# Reading a nanobody interface with LicT

The target was LicT, a transcription antiterminator from Bacillota; the sequence used may cover just one domain.

Target sequence: MQIKKVLNNNVVVVETADQKEMIVMGRGIAFQKKTGDFIQEELIEKTFILETAALSEKLKELLSDIPLAHLRVADDIVQYAQEKLETDLKENIYLTLTDHVNFAISRYKKGFI

Starting nanobody (VHH): QVKLEESGGGSVQTGGSLRLTCAASGRTSIVQAMGWFRQAPGKEREFVSGILLSVGATGYADSVKGRFTISRDNAKNTVDLQMNSLKPEDTAIYYCAAHTRESLRVLRRGPKYWGQGTQVTVSS

Predicted starting complex, target first:
């Protein structure tokens, strides 16, 4: 997987062999990396396939600003919900939940309720 | 519920090859990573190889790198381990393993689901 754009140290945009964009996330996945470099695949923690331009840009903005720890919490919640409901949650629900979890954690850390 | 069933184990001579297959069944849609662990007599279970099902990213233990190849067939819900240039120290029970996280590090640290294991014996 070859880096197309670095969003931050933990988030990159890559291009697949079939010319689709993906967002790839993992701690330090972009460390000392630049466009054209290949990622260390063992650092992958989450991937998103970017199927529409509108969803792609919204997702890039969201994931570039959210601490990786908050994304891990959101992923834990989604996994727990899928296990308990015995159903797969759609990607847009994941994005909405991730945004709300990040907002709630940020408010908690700043002393808001 | 996810069930993992291994096949392809057996006995070979040093330098030989074996291909292990793990078939996943049940609620396979929640499985994001699969791989192989092994346990030799008198040793702790150790990570051998793993693969992320969505993107095909792979990882290998140093002791098998270059000799073993992990691959996936998402249509069949199977993961294969091609084991080449086998050595007596590769003798172990090989376990298929799976996790609901899309991370080789998480799989390596502790899978959620295990198979029953298949014996691989490499003779001198």

The site on LicT included a helical face carrying Asp75, Asp76, Gln79, Tyr80 and Glu83, and the following loop from Glu86 to Asp88. It also took in the stretch from Glu41 to Ile49, which runs from helix into strand, together with Met1 and Met22. Numbering is sequential along each chain and follows no antibody scheme.

All structures were modeled, and every verdict on binding is a prediction drawn from them, not a measurement. Each variant was made by mutating the best nanobody so far, called the template, and was compared with it.

## 1. Val55Thr

Val55Thr in CDR2 likely made a far poorer binder than the starting template. Val55 had nestled against the target's Met1, Met22 and Thr47, whereas the variant could not be placed reliably on LicT. Threonine has nearly the shape of valine but trades a methyl for a hydroxyl, which may have been costly to bury beside methionines.

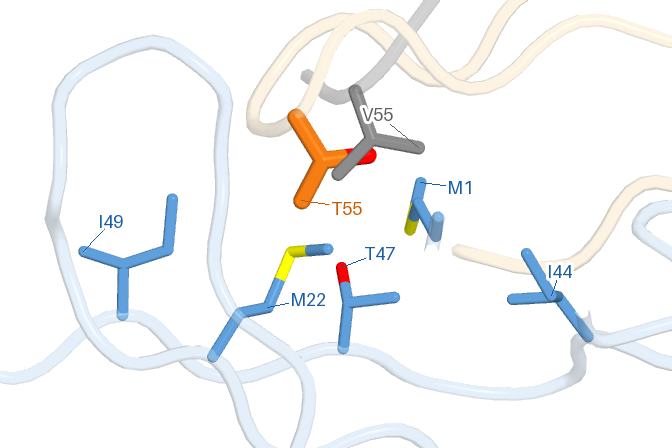
Val55Thr near target Met1, Met22, Ile44, Thr47 and Ile49, with the old side chain gray, the new one orange and target residues blue. The close-ups each come from a single predicted structure, whose polar contacts are dashed; a bond that most other predictions lack is treated as absent in the text.

## 2. Thr100Ile and Arg101Lys

Once Thr100Ile and Arg101Lys were in CDR3, predicted affinity was higher. Thr100 had only grazed the target's Gln79 and Glu83, but the larger, nonpolar isoleucine rested against both. Lys101 kept arginine's salt bridges to target Asp75 and Asp76. The binder's Ile30 also gained contact with Glu83, and its Tyr113 formed a hydrogen bond to that glutamate. This variant alone could not divide the credit, and both mutations entered the template.

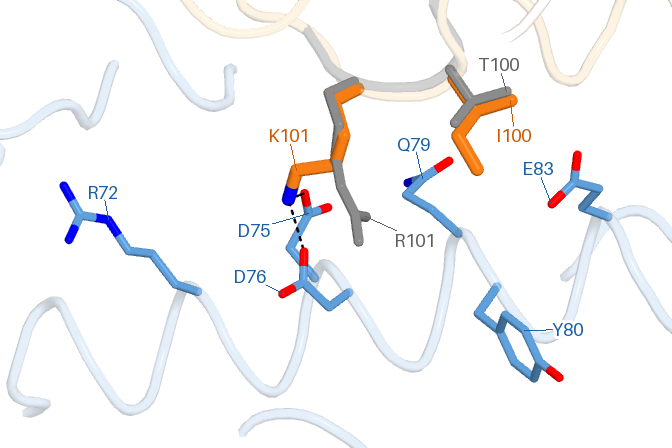
Thr100Ile and Arg101Lys near target Arg72, Asp75, Asp76, Gln79, Tyr80 and Glu83.

## 3. Glu102Asp

The predicted effect of Glu102Asp on binding was strongly detrimental. In CDR3, Glu102 had lain against the target's Lys46 and Thr47, hydrogen bonding to both backbone and side chain of the threonine. With aspartate, no dependable complex emerged. The charge was preserved, so the missing methylene probably left the carboxylate short of its partners.

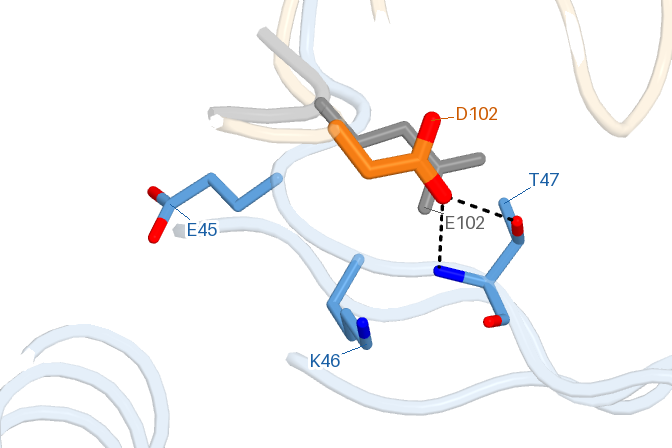
Glu102Asp beside target Glu45, Lys46 and Thr47.

## 4. Ala57Arg

For the Ala57Arg variant, binding probably deteriorated sharply. Ala57 in CDR2 had sat against the target's Glu41. An arginine might seem a natural partner for that acid, yet the model found no convincing arrangement. There may have been too little room for so long a side chain.

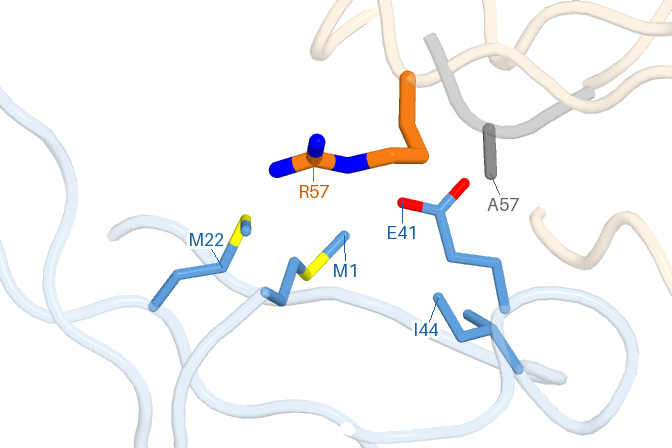
Ala57Arg near target Met1, Met22, Glu41 and Ile44.

## 5. Leu104Gly

Leu104Gly in CDR3 likely gave a much weaker binder than the template. Leu104 had only brushed the target's Glu42 and Ile44, so its contacts did not explain why the variant's placement became uncertain. Glycine removes the side chain and frees the backbone, and it may have unsettled the loop.

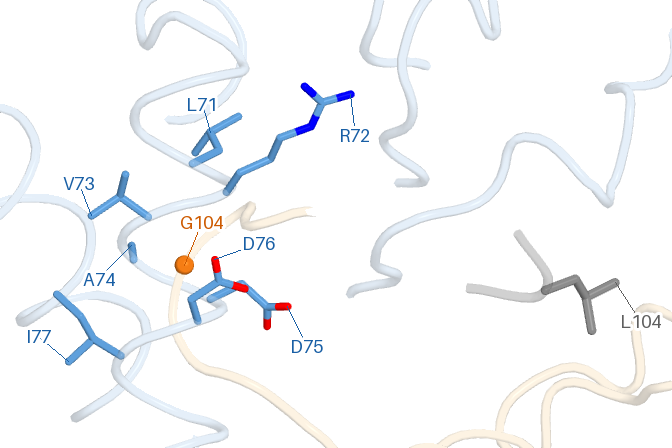
Leu104Gly, laid onto the earlier design's pose, with target Leu71 through Ile77 drawn.

## 6. Glu102Lys

With Glu102Lys in the sequence, affinity was predicted to be far lower. No trustworthy complex replaced the one in which Glu102 bonded to target Thr47. Lysine cannot accept hydrogen bonds through its side chain, and would bring positive charge toward target Lys46. Taken with the aspartate result, this suggested that both reach and chemistry mattered here.

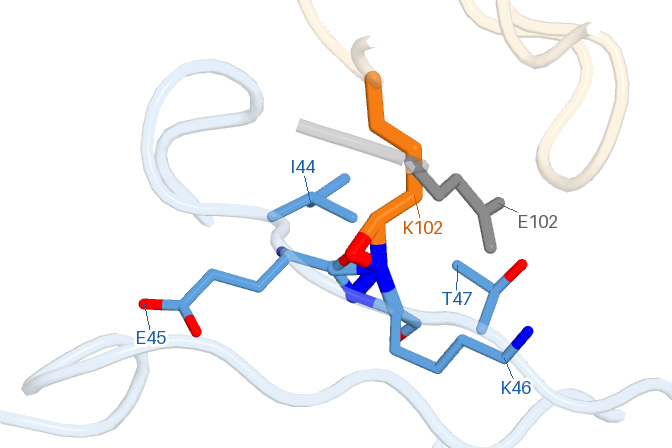
Glu102Lys beside target Ile44, Glu45, Lys46 and Thr47.

## 7. Ser54Lys

The computed effect of Ser54Lys on binding was favorable. Ser54 in CDR2 had hardly reached the target's Thr47. Lysine hydrogen bonded to that residue's backbone and side chain, and lay against target Ile49. These gains apparently outweighed the like charge of target Lys46 nearby. Lys54 was carried forward.

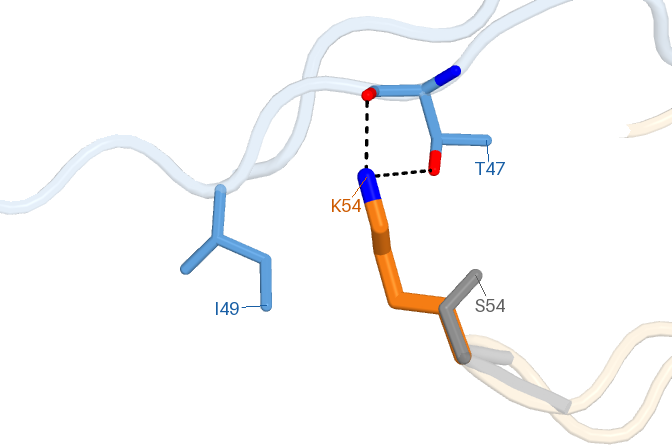
Ser54Lys beside target Thr47 and Ile49.

## 8. Ser103Ala

For the Ser103Ala variant, binding probably persisted unchanged. Serine and alanine alike made only glancing contact from CDR3 with the target's Ile44 and Glu45, so the hydroxyl seemed to contribute little. The template kept Ser103.

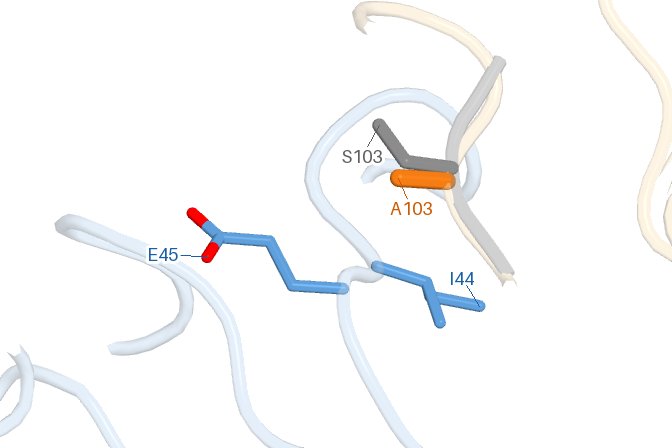
Ser103Ala beside target Ile44 and Glu45.

## 9. Tyr113Asn

Tyr113Asn in CDR3 likely left the binder on par with the template. Tyr113 had hydrogen bonded to target Glu83, while the shorter asparagine found no lasting partner. The binder's Arg27 also lost its bond to the backbone of target Thr87, and its Lys112 no longer pressed against Glu83. These contacts appeared dispensable, although Tyr113 stayed.

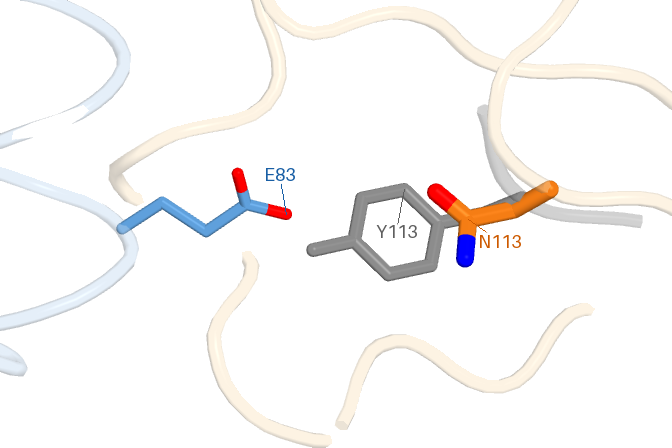
Tyr113Asn near target Glu83.

## 10. Lys112Arg

Once Lys112Arg was in CDR3, expected affinity rose. Lys112 had leaned on target Glu83 and formed a salt bridge with it. Arginine did the same and also reached target Tyr80, perhaps because its broad, flat guanidinium suits an aromatic neighbor. The binder's Ile100 gained contact with Tyr80 too, and its Lys101 with target Gln79, suggesting a snugger fit along the helix. Arg112 joined the template.

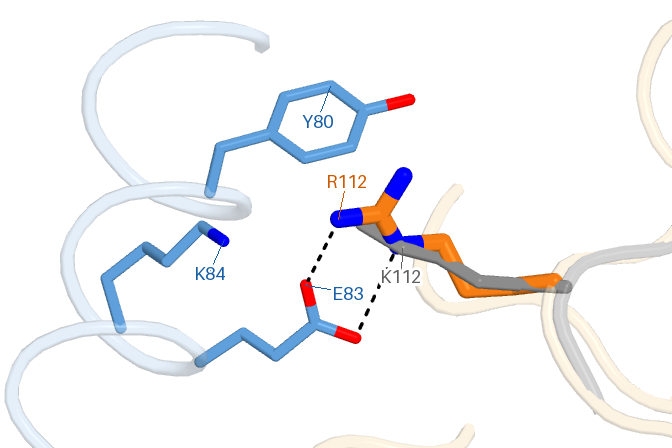
Lys112Arg beside target Tyr80, Glu83 and Lys84.

## 11. Lys54Asn

The modeled effect of Lys54Asn on binding was detrimental. Asparagine retained a hydrogen bond to target Thr47, but gave up lysine's bond to the backbone and its contact with target Ile49. Relief from the like charge of target Lys46 evidently did not compensate. As with serine, the side chain was probably too short.

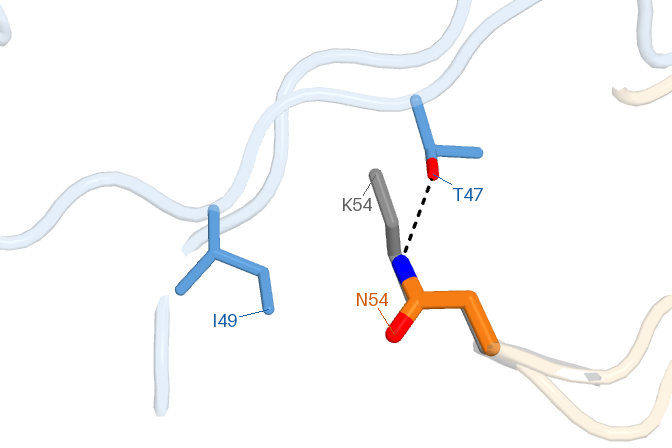
Lys54Asn beside target Thr47 and Ile49.

## 12. Arg27Trp

For the Arg27Trp variant, predicted binding stayed about the same. Arg27 in CDR1 had formed a salt bridge with target Asp88 and hydrogen bonds to the backbone of Gln82 and Thr87. Tryptophan kept only the packing against target Glu86 and Thr87. Meanwhile the binder's Ile30 met Gln82 and its Ile100 backbone bonded to Gln79, though Lys101 slipped off Gln79. Gains may have offset losses, and Arg27 was retained.

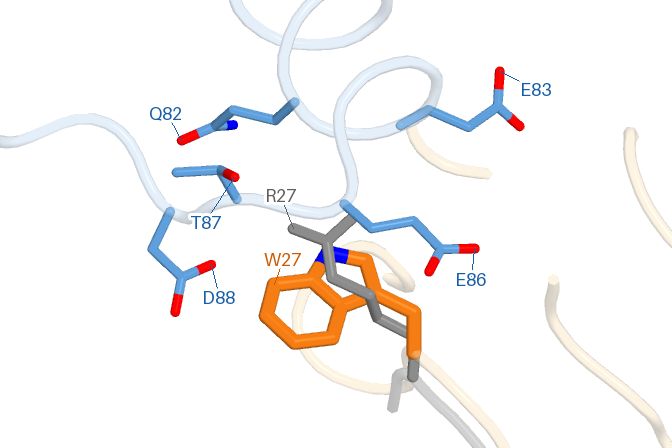
Arg27Trp near target Gln82, Glu83, Glu86, Thr87 and Asp88.

## 13. Val55Leu and Tyr113Asn

Val55Leu with Tyr113Asn likely produced a far poorer binder than the template. Leu55 kept valine's contacts with target Met1, Met22 and Thr47 and added Ile44, while Asn113 again lacked the bond to Glu83. Since Tyr113Asn alone had been neutral in an earlier template, suspicion fell on leucine, although it was never tested alone. The contacts did not explain the drop; leucine's extra bulk may have fitted awkwardly.

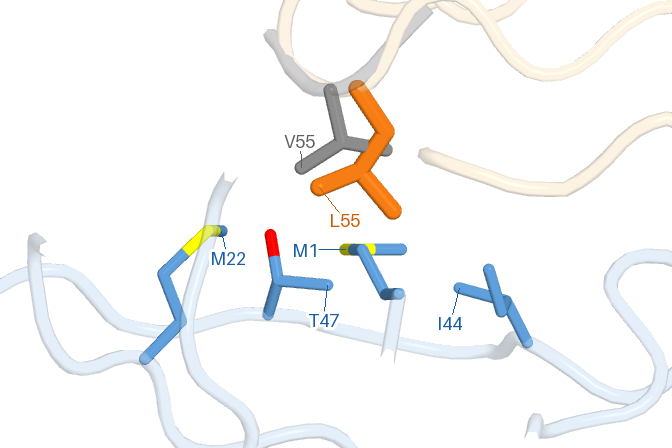
Val55Leu among target Met1, Met22, Ile44 and Thr47.

## 14. Ser29Asn

With Ser29Asn in CDR1, predicted affinity was essentially unchanged. Asparagine took over serine's hydrogen bond to target Asp88, while the binder's Lys101 lost contact with target Gln79. Either small polar donor seemed adequate, and Ser29 remained.

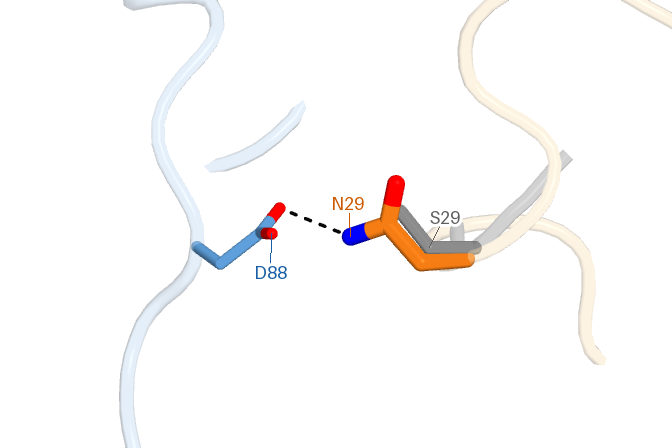
Ser29Asn beside target Asp88.

## 15. Ile100Val and Ser103Arg

The predicted effect of Ile100Val with Ser103Arg was severely detrimental. Ile100 had covered target Gln79, Tyr80 and Glu83, and Ser103 had skimmed Ile44 and Glu45, but the variant had no credible docked position. Valine may have underfilled its place, or arginine may have crowded a spot that tolerated alanine. Neither mutation could be blamed separately.

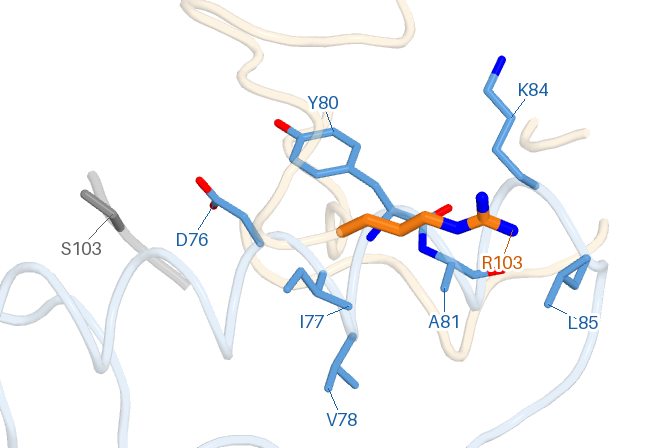
Ser103Arg, laid onto the earlier design's pose, with target Asp76, Ile77, Val78, Tyr80, Ala81, Lys84 and Leu85 drawn.

## 16. Lys101Arg

For the Lys101Arg variant, binding probably weakened. Lys101 had bridged target Asp75 and Asp76 and rested against Gln79, whereas arginine now engaged only Asp76. This reversal isolated one mutation of variant 2 and supported lysine, at least in this template. Arginine had reached both aspartates in the starting design, so its fit seemed to depend on its surroundings.

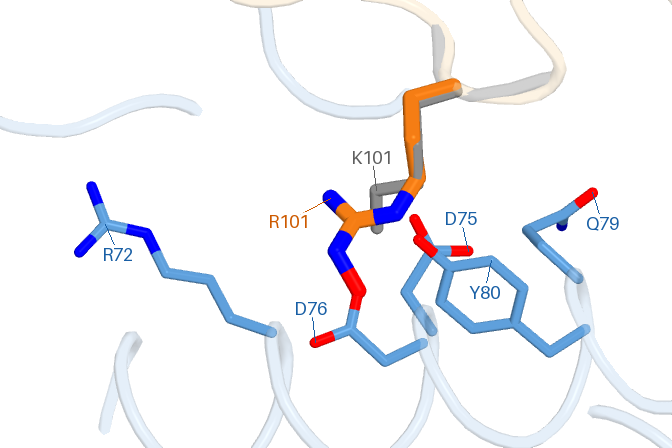
Lys101Arg near target Arg72, Asp75, Asp76, Gln79 and Tyr80.

## 17. Ile100Arg

Ile100Arg likely made a poorer binder than the template. Arginine stayed against target Gln79 and Glu83 and added a salt bridge to the latter, but lost Tyr80. The binder's Arg112 also parted from Tyr80, and its Lys101 from Gln79. New contacts from binder Arg27 to the target's Glu86 backbone and from Ile30 to Gln82 did not make up the difference. Close packing on this helix appeared more valuable than another charge pair.

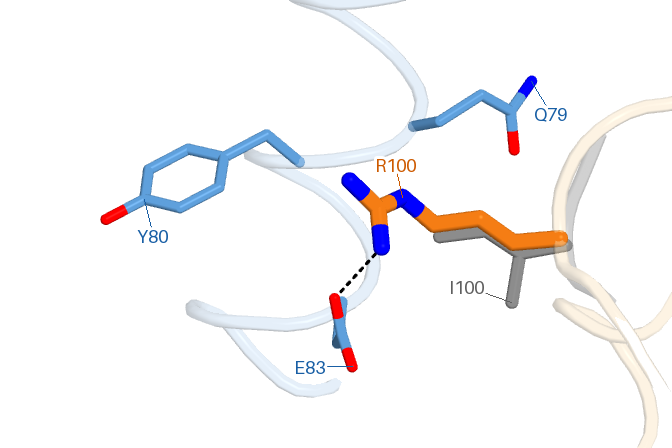
Ile100Arg beside target Gln79, Tyr80 and Glu83.

## 18. Thr58Tyr

Once Thr58Tyr was in CDR2, computed affinity held steady. Both residues made only marginal contact with target Glu41, so the aromatic ring seemed to find nothing useful to engage. The template kept Thr58.

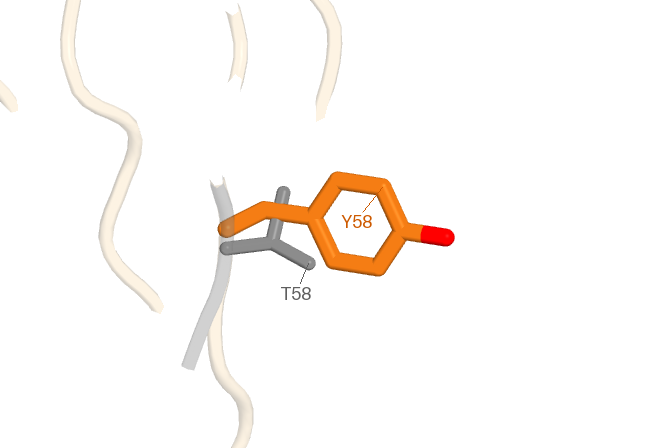
Thr58Tyr, with no target residue close enough to be drawn.

## 19. Leu52Phe and Arg105Leu

The predicted effect of Leu52Phe with Arg105Leu was strongly detrimental. In CDR2, Phe52 lay against target Ile44 as leucine had. In CDR3, Arg105 had lightly touched target Glu42 and Leu43, and leucine grazed only Glu42. The binder's Ser29 also lost its hydrogen bond to target Asp88. These modest changes did not account for so large a decline, and neither mutation was tested alone.

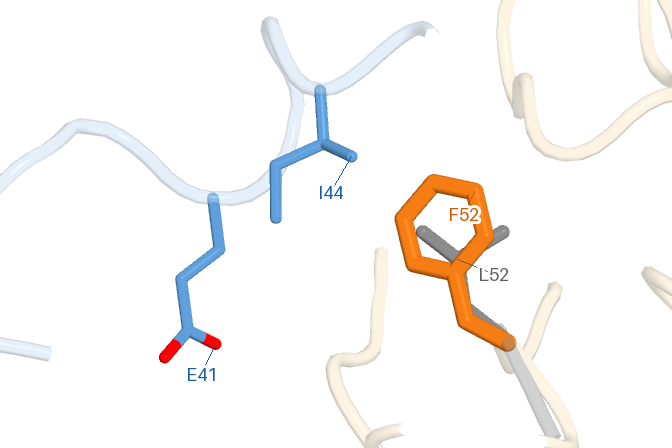
Leu52Phe beside target Glu41 and Ile44.

## What the predictions favored for LicT

The best design was variant 10, carrying Ser54Lys, Thr100Ile, Arg101Lys and Lys112Arg. It was predicted to bind far better than the starting nanobody, and its interface was modeled with confidence.

Final sequence: QVKLEESGGGSVQTGGSLRLTCAASGRTSIVQAMGWFRQAPGKEREFVSGILLKVGATGYADSVKGRFTISRDNAKNTVDLQMNSLKPEDTAIYYCAAHIKESLRVLRRGPRYWGQGTQVTVSS

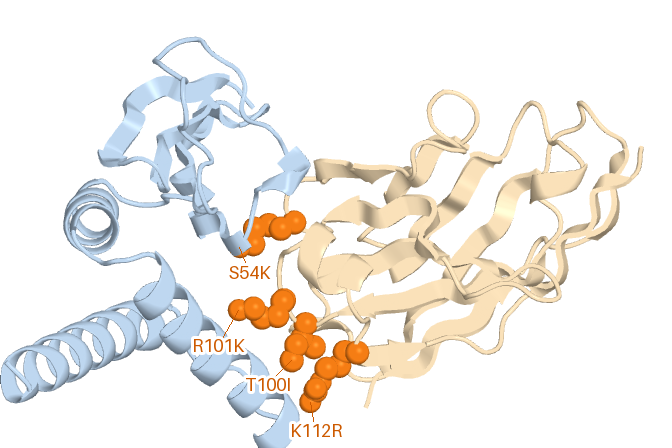
The final complex, with the target pale blue, the binder pale orange and side chains that differ from the start as orange spheres.

On the target's acidic helix, the predictions favored well-placed positive charges around a nonpolar residue. Binder Lys101 paired with Asp75 and Asp76, Arg112 paired with Glu83 and touched Tyr80, and Ile100 covered Gln79, Tyr80 and Glu83.

At the target's strand, they favored side chains with enough reach to hydrogen bond to Thr47 and its backbone, namely Glu102 and Lys54. Nearby, they preferred compact nonpolar residues: Val55 against the target's methionines and Ala57 against Glu41. Binder positions 27, 29, 58, 103 and 113 each tolerated the substitution tried there alone.

The predictions argued against shortening binder residue 54 or 102, reversing the charge at 102, putting a hydroxyl at 55 or introducing glycine at 104. Leucine at 55 and the pairs in variants 15 and 19 also warranted caution. Arginine was disfavored at 57, 100 and 101 despite neighboring target acids, so a complementary charge seemed to help only where the side chain also fitted.